Student: A phenylalanine sits on a strand of the target, right beside another and close to a pair of helices. That is our site on fungal prefoldin subunit 4, and the binder is a 63-residue helical miniprotein.

The target sequence is: MNRMLDRKDETDAEVNWDDQCKINTFSRLNQRLQYRKGYLKEKKLEKESIEDITEELELIDEERFFYKIGDIFIMLPIEEVKERLEKNQNEVDKNVDELEKEISKLDCYMEELKSDLYKKFGKAINLET

The starting binder is: SNESLLRNVRIAIKIYRRAAEGNVDEAIREVRQYIREAESQEEIDYAFLDALRQLLAKVRAKQ

Predicted complex (target, then binder):
Amino acid sequence: MNRMLDRKDETDAEVNWDDQCKINTFSRLNQRLQYRKGYLKEKKLEKESIEDITEELELIDEERFFYKIGDIFIMLPIEEVKERLEKNQNEVDKNVDELEKEISKLDCYMEELKSDLYKKFGKAINLET
Amino acid sequence: SNESLLRNVRIAIKIYRRAAEGNVDEAIREVRQYIREAESQEEIDYAFLDALRQLLAKVRAKQ
Repeated sequence: MNRMLDRKDETDAEVNWDDQCKINTFSRLNQRLQYRKGYLKEKKLEKESIEDITEELELIDEERFFYKIGDIFIMLPIEEVKERLEKNQNEVDKNVDELEKEISKLDCYMEELKSDLYKKFGKAINLET
Repeated sequence: SNESLLRNVRIAIKIYRRAAEGNVDEAIREVRQYIREAESQEEIDYAFLDALRQLLAKVRAKQ
């Protein structure tokens, strides 16, 4: 009686070079995904801050206001401050949209790699993020 | 991300509203408090701190 038969069936899945490349790619994509998610969180907080500030500035009855240009604060006409904040808001909105699209693409590709590797290796591999 | 810009603009709005309420001395005390808090950080943001010092100078000119 061959008692190793069940163990042979259990270990028939070999890790070849192509499999190792997929595992490495998954790891690199996961690092990028986590970085992008962190940056998205920061950009969403920045977006909220600009929105709040813009609303408060509409209530300010001043001709001039502080703004930062480079490393200094100077007094500018308040309409120019509003214009600069609007440009800043537009740039942040664009960054948020681009980050959400990149995260969606990363998630999609990582799910494909995960599906391929789990089909072959099952319990022998852990690709949870 | 320009976190120091947004923080300074929020602080400047608050300080100008305080001064508009007729209490420039209170506005000055509040800016000085922000400066002390910024100086006490484990890692000091010197651009932010410099911005606060410039704000203090501008508010003191309103006395």

Tutor: Every structure and every effect on binding that we discuss is computed, and none is measured.

Student: What's the binding outcome of the first trial, with binder substitutions Leu5 to Gln, Arg10 to Lys and Asn23 to Lys?

Tutor: No meaningful shift is predicted, so the starting design remains our baseline, the best so far. Gln5 gives up contact with target Tyr67 but hydrogen bonds to the Lys68 backbone. Lys10 keeps the hydrogen bond to target Ser49 and loses the salt bridge to Asp52. Position 23, in a loop, makes no lasting contact. The gains and losses may cancel.

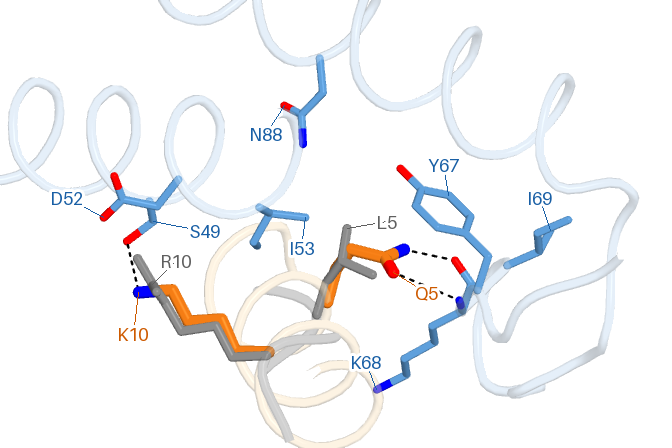
Arg10 to Lys and Leu5 to Gln, with old side chains gray, new ones orange, and target residues including Ser49, Asp52, Tyr67 and Lys68 blue. Dashes in these pictures mark polar contacts in a single prediction; the text goes by what most predictions agree on, which may be fewer bonds.

Student: How do Asn8 to Thr and Lys58 to Leu alter the interaction?

Tutor: The predicted interaction is greatly enhanced, and this becomes the baseline. Thr8, on the binder's first helix, rests against target Phe73 as Asn did. Leu58, on its third helix, touches target Phe66 as well as Met75. This trial alone cannot say which substitution is responsible.

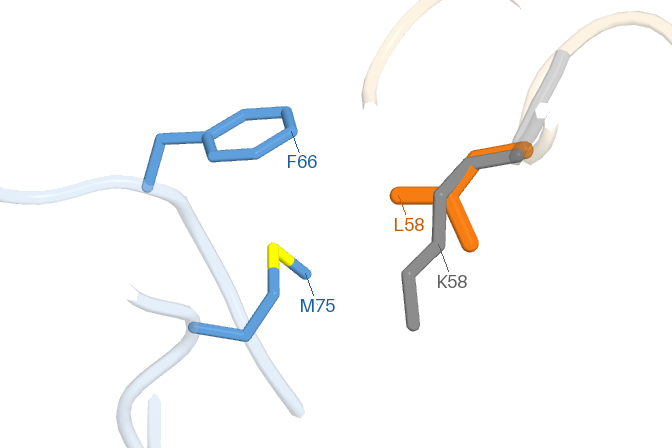
Lys58 to Leu beside target Phe66 and Met75, with the old binder laid onto the new pose.

Student: Will the target be bound less tightly after Ser4 to Trp?

Tutor: Yes, less tightly, by prediction. Ser4 only grazes target Lys68 and Phe73, whereas Trp lies against Lys68. The contacts don't explain the decline.

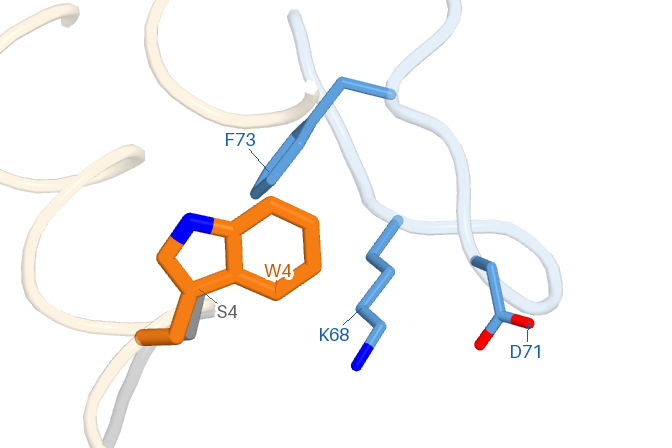
Ser4 to Trp near target Lys68, Asp71 and Phe73.

Student: Consider Leu55 to Glu. Does it raise, lower or preserve binding?

Tutor: It lowers predicted binding sharply. Glu still meets target Phe66 and adds Met75, but a charge is probably costly on that nonpolar patch. The third helix's contacts also shift: binder Ala51 and Leu58 lose theirs, while Asp45 and Phe48 meet target Phe73.

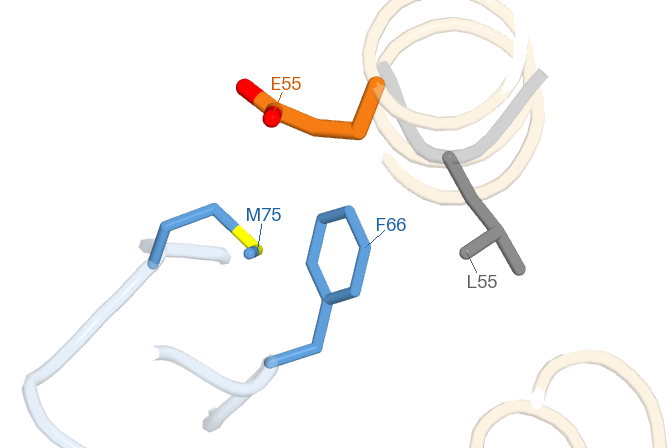
Leu55 to Glu beside target Phe66 and Met75, with the old binder laid onto the new pose.

Student: What do Leu5 to His, Leu6 to Val and Leu55 to Ile do to binding?

Tutor: They are predicted to weaken it severely. In the baseline, Leu5 touches target Tyr67 and Lys68, Leu6 touches Glu46, Ile50 and Ile53, and Leu55 touches Phe66. The variant cannot be placed reliably on the target, so its contacts are unknown and no single substitution takes the blame.

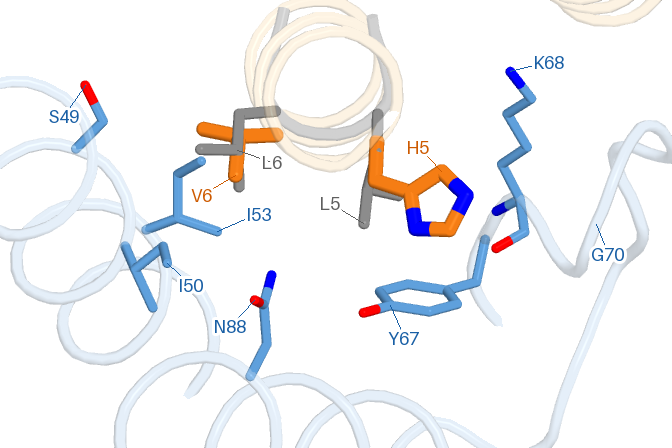
Leu6 to Val and Leu5 to His, with target Ile50, Ile53, Tyr67 and Lys68.

Student: Do Leu6 to Ser and Leu55 to Met hurt or help?

Tutor: They hurt predicted binding badly, and the binder's position becomes uncertain. Small, polar Ser probably cannot cover target Ile50 and Ile53 as Leu does, though the change beside Phe66 may contribute.

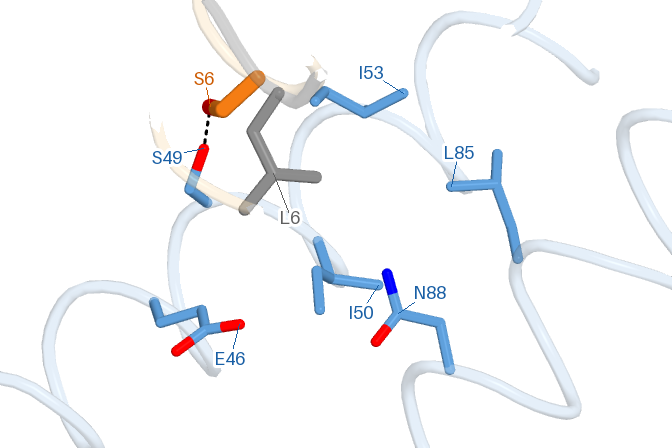
Leu6 to Ser, with target Glu46, Ile50 and Ile53.

Student: What's the binding outcome of Leu6 to Arg?

Tutor: A predicted reduction. Arg forms a salt bridge with target Glu46 but leaves Ile50, and binder Asn2 loses its hydrogen bonds to target Glu46 and Asn88. The new charge pair apparently doesn't repay those losses.

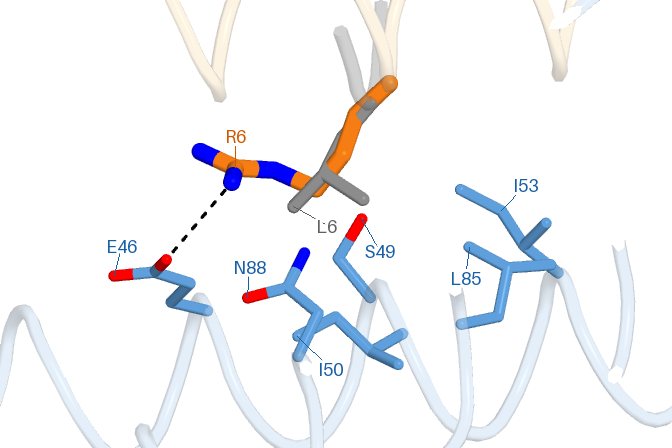
Leu6 to Arg, with target Glu46, Ile50, Ile53 and Asn88.

Student: How does Ala51 to Leu alter the interaction?

Tutor: The modelled interaction is diminished. Ala51 sits against target Phe73, and Leu also reaches Phe66, but binder Leu58 comes away from target Met75. The extra bulk may keep the third helix from settling closely.

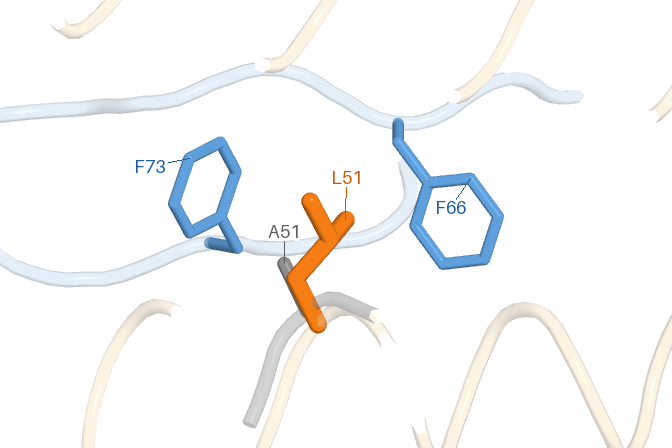
Ala51 to Leu beside target Phe66 and Phe73.

Student: Will the target be bound less tightly after Leu6 to His and Leu55 to Trp?

Tutor: Yes, far less tightly in the prediction, with no dependable bound arrangement. Rigid rings may fit poorly where the leucines meet target Ile50, Ile53 and Phe66, but their effects cannot be separated.

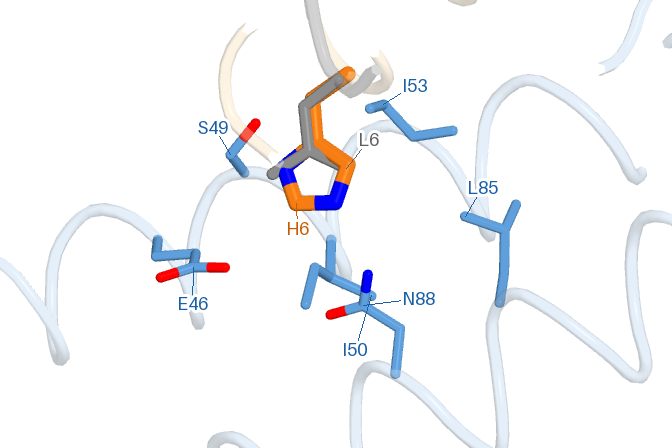
Leu6 to His, with target Glu46, Ile50 and Ile53.

Student: Consider Leu55 to Gly. Does it raise, lower or preserve binding?

Tutor: It lowers computed binding greatly, leaving the placement unresolved. Gly removes the side chain that covers target Phe66, and it also tends to destabilize helices. Either effect could matter.

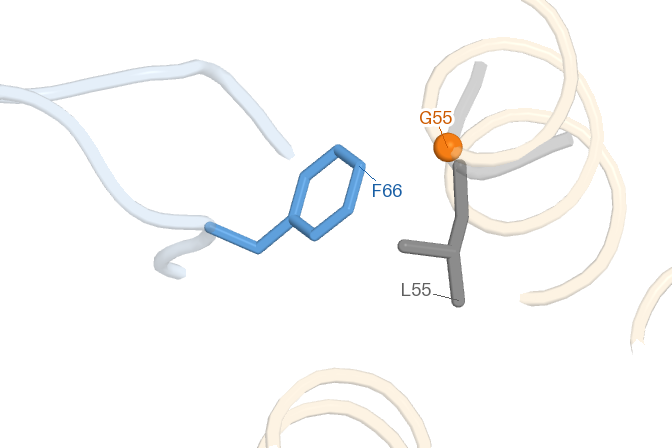
Leu55 to Gly, with target Phe66.

Student: What does Leu58 to Lys do to binding?

Tutor: It strengthens predicted binding greatly and gives a new baseline. Lys58 leaves target Phe66 and only brushes Met75, while binder Ser4, Val9 and Ala47 gain contacts with target Lys68, Phe65 and Phe73, respectively. The design now differs from the start only by Asn8 to Thr, so that substitution earns the credit for the earlier gain, which apparently comes despite Leu58.

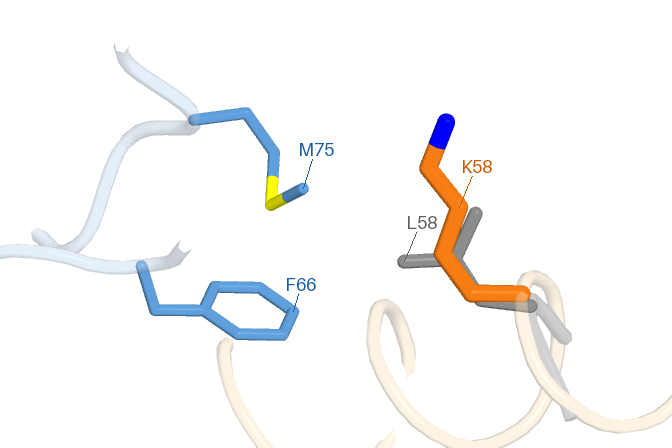
Leu58 to Lys near target Phe66 and Met75.

Student: Do Asn2 to Tyr, Leu6 to Ile and Val9 to Met hurt or help?

Tutor: They help predicted binding, and all three enter the baseline. Asn2, in the binder's opening loop, reaches target Glu46 and Asn88. Tyr keeps those partners, lies against Ile50 and Val92, and hydrogen bonds to Glu91. Ile6 adds target Glu46 and Ser49 to Ile50 and Ile53, while the longer Met9 keeps target Ile53 and Phe65 and extends to Leu85. Together they seem to fill the space between the target's helices better.

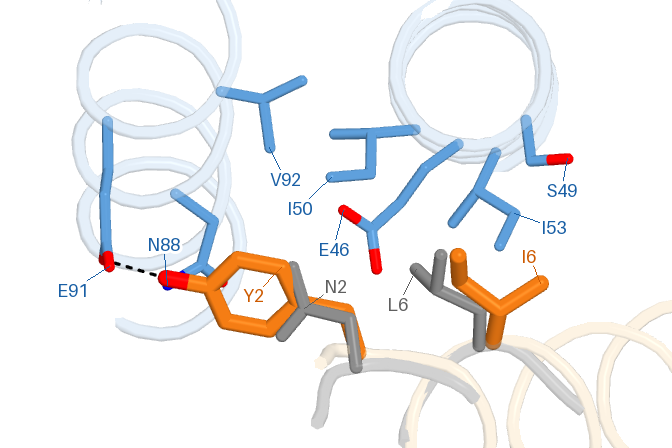
Asn2 to Tyr and Leu6 to Ile, with target Glu46, Ile50, Ile53, Asn88 and Glu91.

Student: What's the binding outcome of Tyr2 to Thr, Ala47 to Arg and Gln54 to Phe?

Tutor: A large predicted reduction. Thr2 retains only target Glu46. Arg47 trades target Phe73 for a salt bridge with Asp71. Phe54 touches more of the target strands but cannot make Gln's hydrogen bond to the Phe73 backbone. Any of these losses could be responsible.

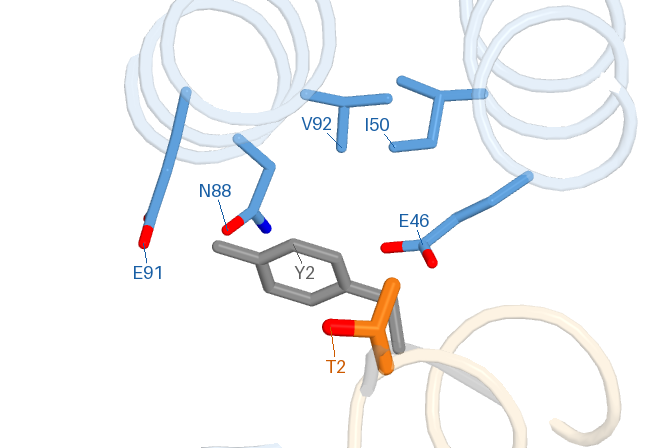
Tyr2 to Thr, with target Glu46, Ile50, Asn88, Glu91 and Val92.

Student: How does Tyr16 to Thr alter the interaction?

Tutor: It leaves the predicted interaction about the same, so the baseline keeps Tyr. Thr still touches target Glu62 and Phe65 and adds Ile60. Binder Arg17 loses a salt bridge to target Glu56, while binder Lys58 gains one to Glu62. The ring seems dispensable here.

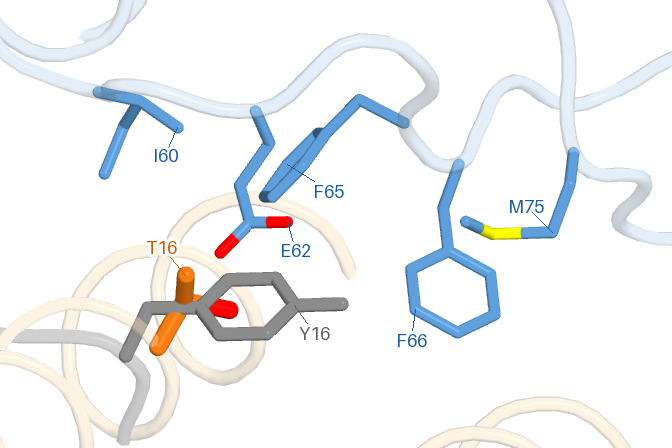
Tyr16 to Thr beside target Ile60, Glu62 and Phe65.

Student: Will the target be bound less tightly after Ile6 to Gly and Ile13 to Phe?

Tutor: Yes, the prediction is far less tightly. Phe13 adds target Leu57 and Ile60, but Gly6 scarcely reaches even Ile53, and binder Tyr2 loses its hydrogen bonds to target Glu46 and Glu91. A gap at position 6 plausibly loosens that end of the binder, though Phe13 could also be displacing it.

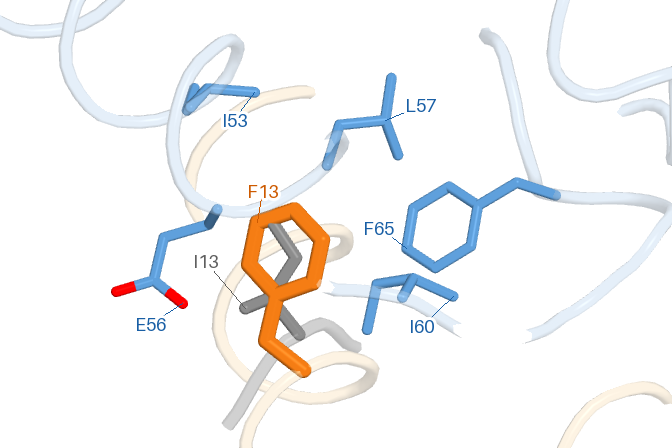
Ile13 to Phe, with target Ile53, Glu56, Leu57, Ile60 and Phe65.

Student: Consider Ile6 to Gln with Arg17 to Trp. Do they raise, lower or preserve binding?

Tutor: They lower modelled binding steeply. Gln6 hydrogen bonds to target Ser49 but abandons Glu46 and Ile50. Trp17 touches target Leu59 in place of Ile60 and forfeits the Glu56 salt bridge. Binder Tyr2 also slips off target Ile50, so uncovering that nonpolar residue may be part of the cost.

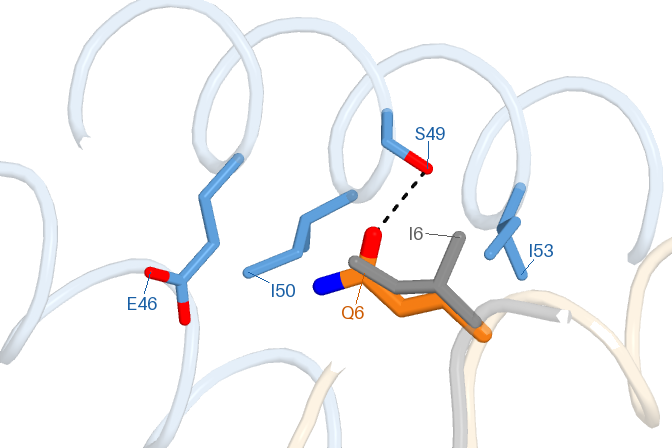
Ile6 to Gln, with target Glu46, Ser49, Ile50 and Ile53.

Student: What does Leu55 to Tyr do to binding?

Tutor: It is expected to weaken binding greatly. Tyr still meets target Phe66, but binder Gln54 loses that residue, and binder Ser4 and Met9 lose target Lys68 and Leu85. Other contacts appear, which suggests that the larger ring pushes the binder into a poorer fit.

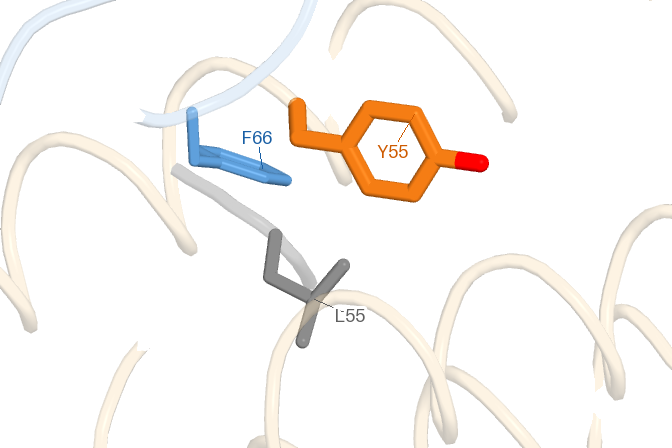
Leu55 to Tyr beside target Phe66.

Student: Do Thr8 to Asn and Phe48 to Lys hurt or help?

Tutor: They hurt a great deal, according to the prediction. Asn8 touches target Phe66 as well as Phe73, and position 48 only skims Phe73 either way. Binder Ala47 and Gln54 lose target Phe73 and Phe66, respectively. This agrees with the earlier preference for Thr, whose methyl group may suit an aromatic neighbor better than an amide does, but Lys48 could contribute.

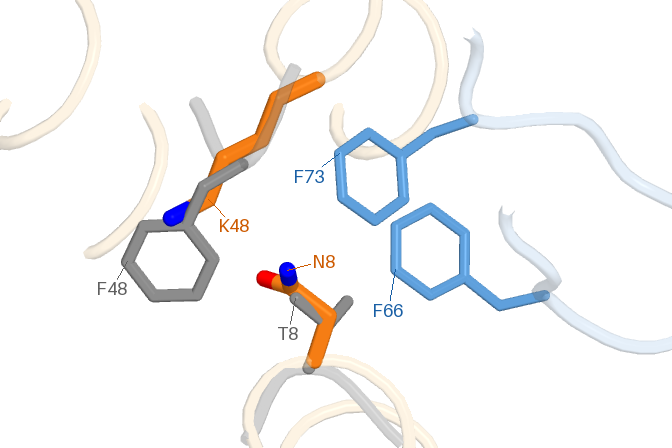
Thr8 to Asn and Phe48 to Lys, with target Phe66 and Phe73.

Student: What's the binding outcome of Leu5 to Phe, Thr8 to Trp and Met9 to Ile?

Tutor: A large computed reduction. Phe5 gains target Leu85 as Ile9 loses it, and Trp8 adds target Phe66 to Phe73. Meanwhile binder Tyr2 loses target Val92 and its hydrogen bonds to Glu46 and Glu91. The added bulk may tilt the first helix, though no substitution is isolated.

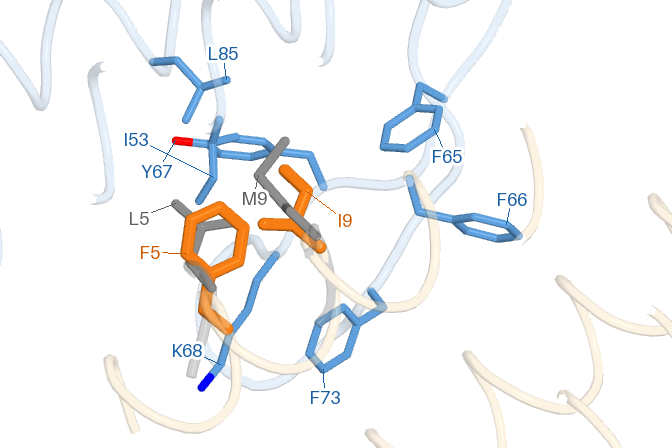
Met9 to Ile and Leu5 to Phe, with target Ile53, Phe65, Tyr67, Lys68 and Leu85.

Student: Which design is best overall?

Tutor: The one carrying Asn2 to Tyr, Leu6 to Ile, Asn8 to Thr and Val9 to Met. Its predicted binding is far better than the start's, and its interface is modelled with confidence.

Its sequence is: SYESLIRTMRIAIKIYRRAAEGNVDEAIREVRQYIREAESQEEIDYAFLDALRQLLAKVRAKQ

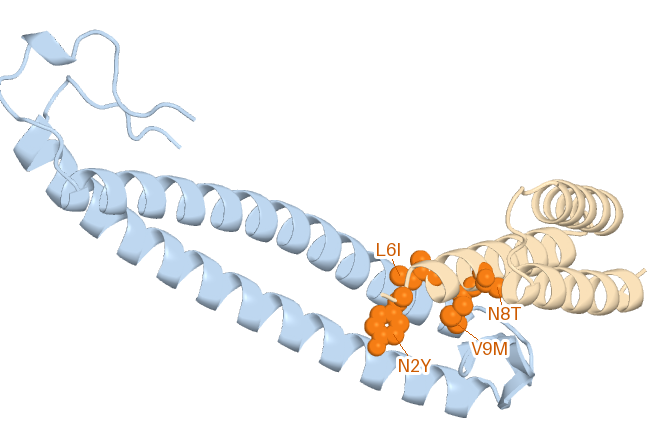
The whole final complex, with the target pale blue, the binder pale orange, and side chains that differ from the start as orange spheres.

Student: So what does this target want from a binder?

Tutor: Against the target's strands, the predictions favor side chains of closely matched size: binder Thr8 and a small Ala51 at target Phe73, and binder Leu55 at target Phe66. Leu55 looks especially demanding, since Glu, Gly and Tyr each fare far worse.

Against the target's helices, they favor Ile or Leu at binder position 6, covering target Ile50 and Ile53. Binder Tyr2 and Met9, favored as a set with Ile6, reach across to the helix bearing target Leu85 and Asn88. Binder Leu5, Ala12 and Ile13 complete the nonpolar face. Around it, the best design pairs binder Arg10, Arg17 and Lys62 with target Asp52, Glu56 and Glu62, and binder Gln54 with the target's Phe73 backbone, although no trial isolates their worth. Binder position 16 accepts Tyr or Thr, and position 58 does better with Lys than Leu.

The predictions argue against charge at binder positions 6 and 55, and against extra bulk at 4, 51 and 55. From combined substitutions, they also disfavor tiny or polar residues at 6 and changes that loosen Tyr2.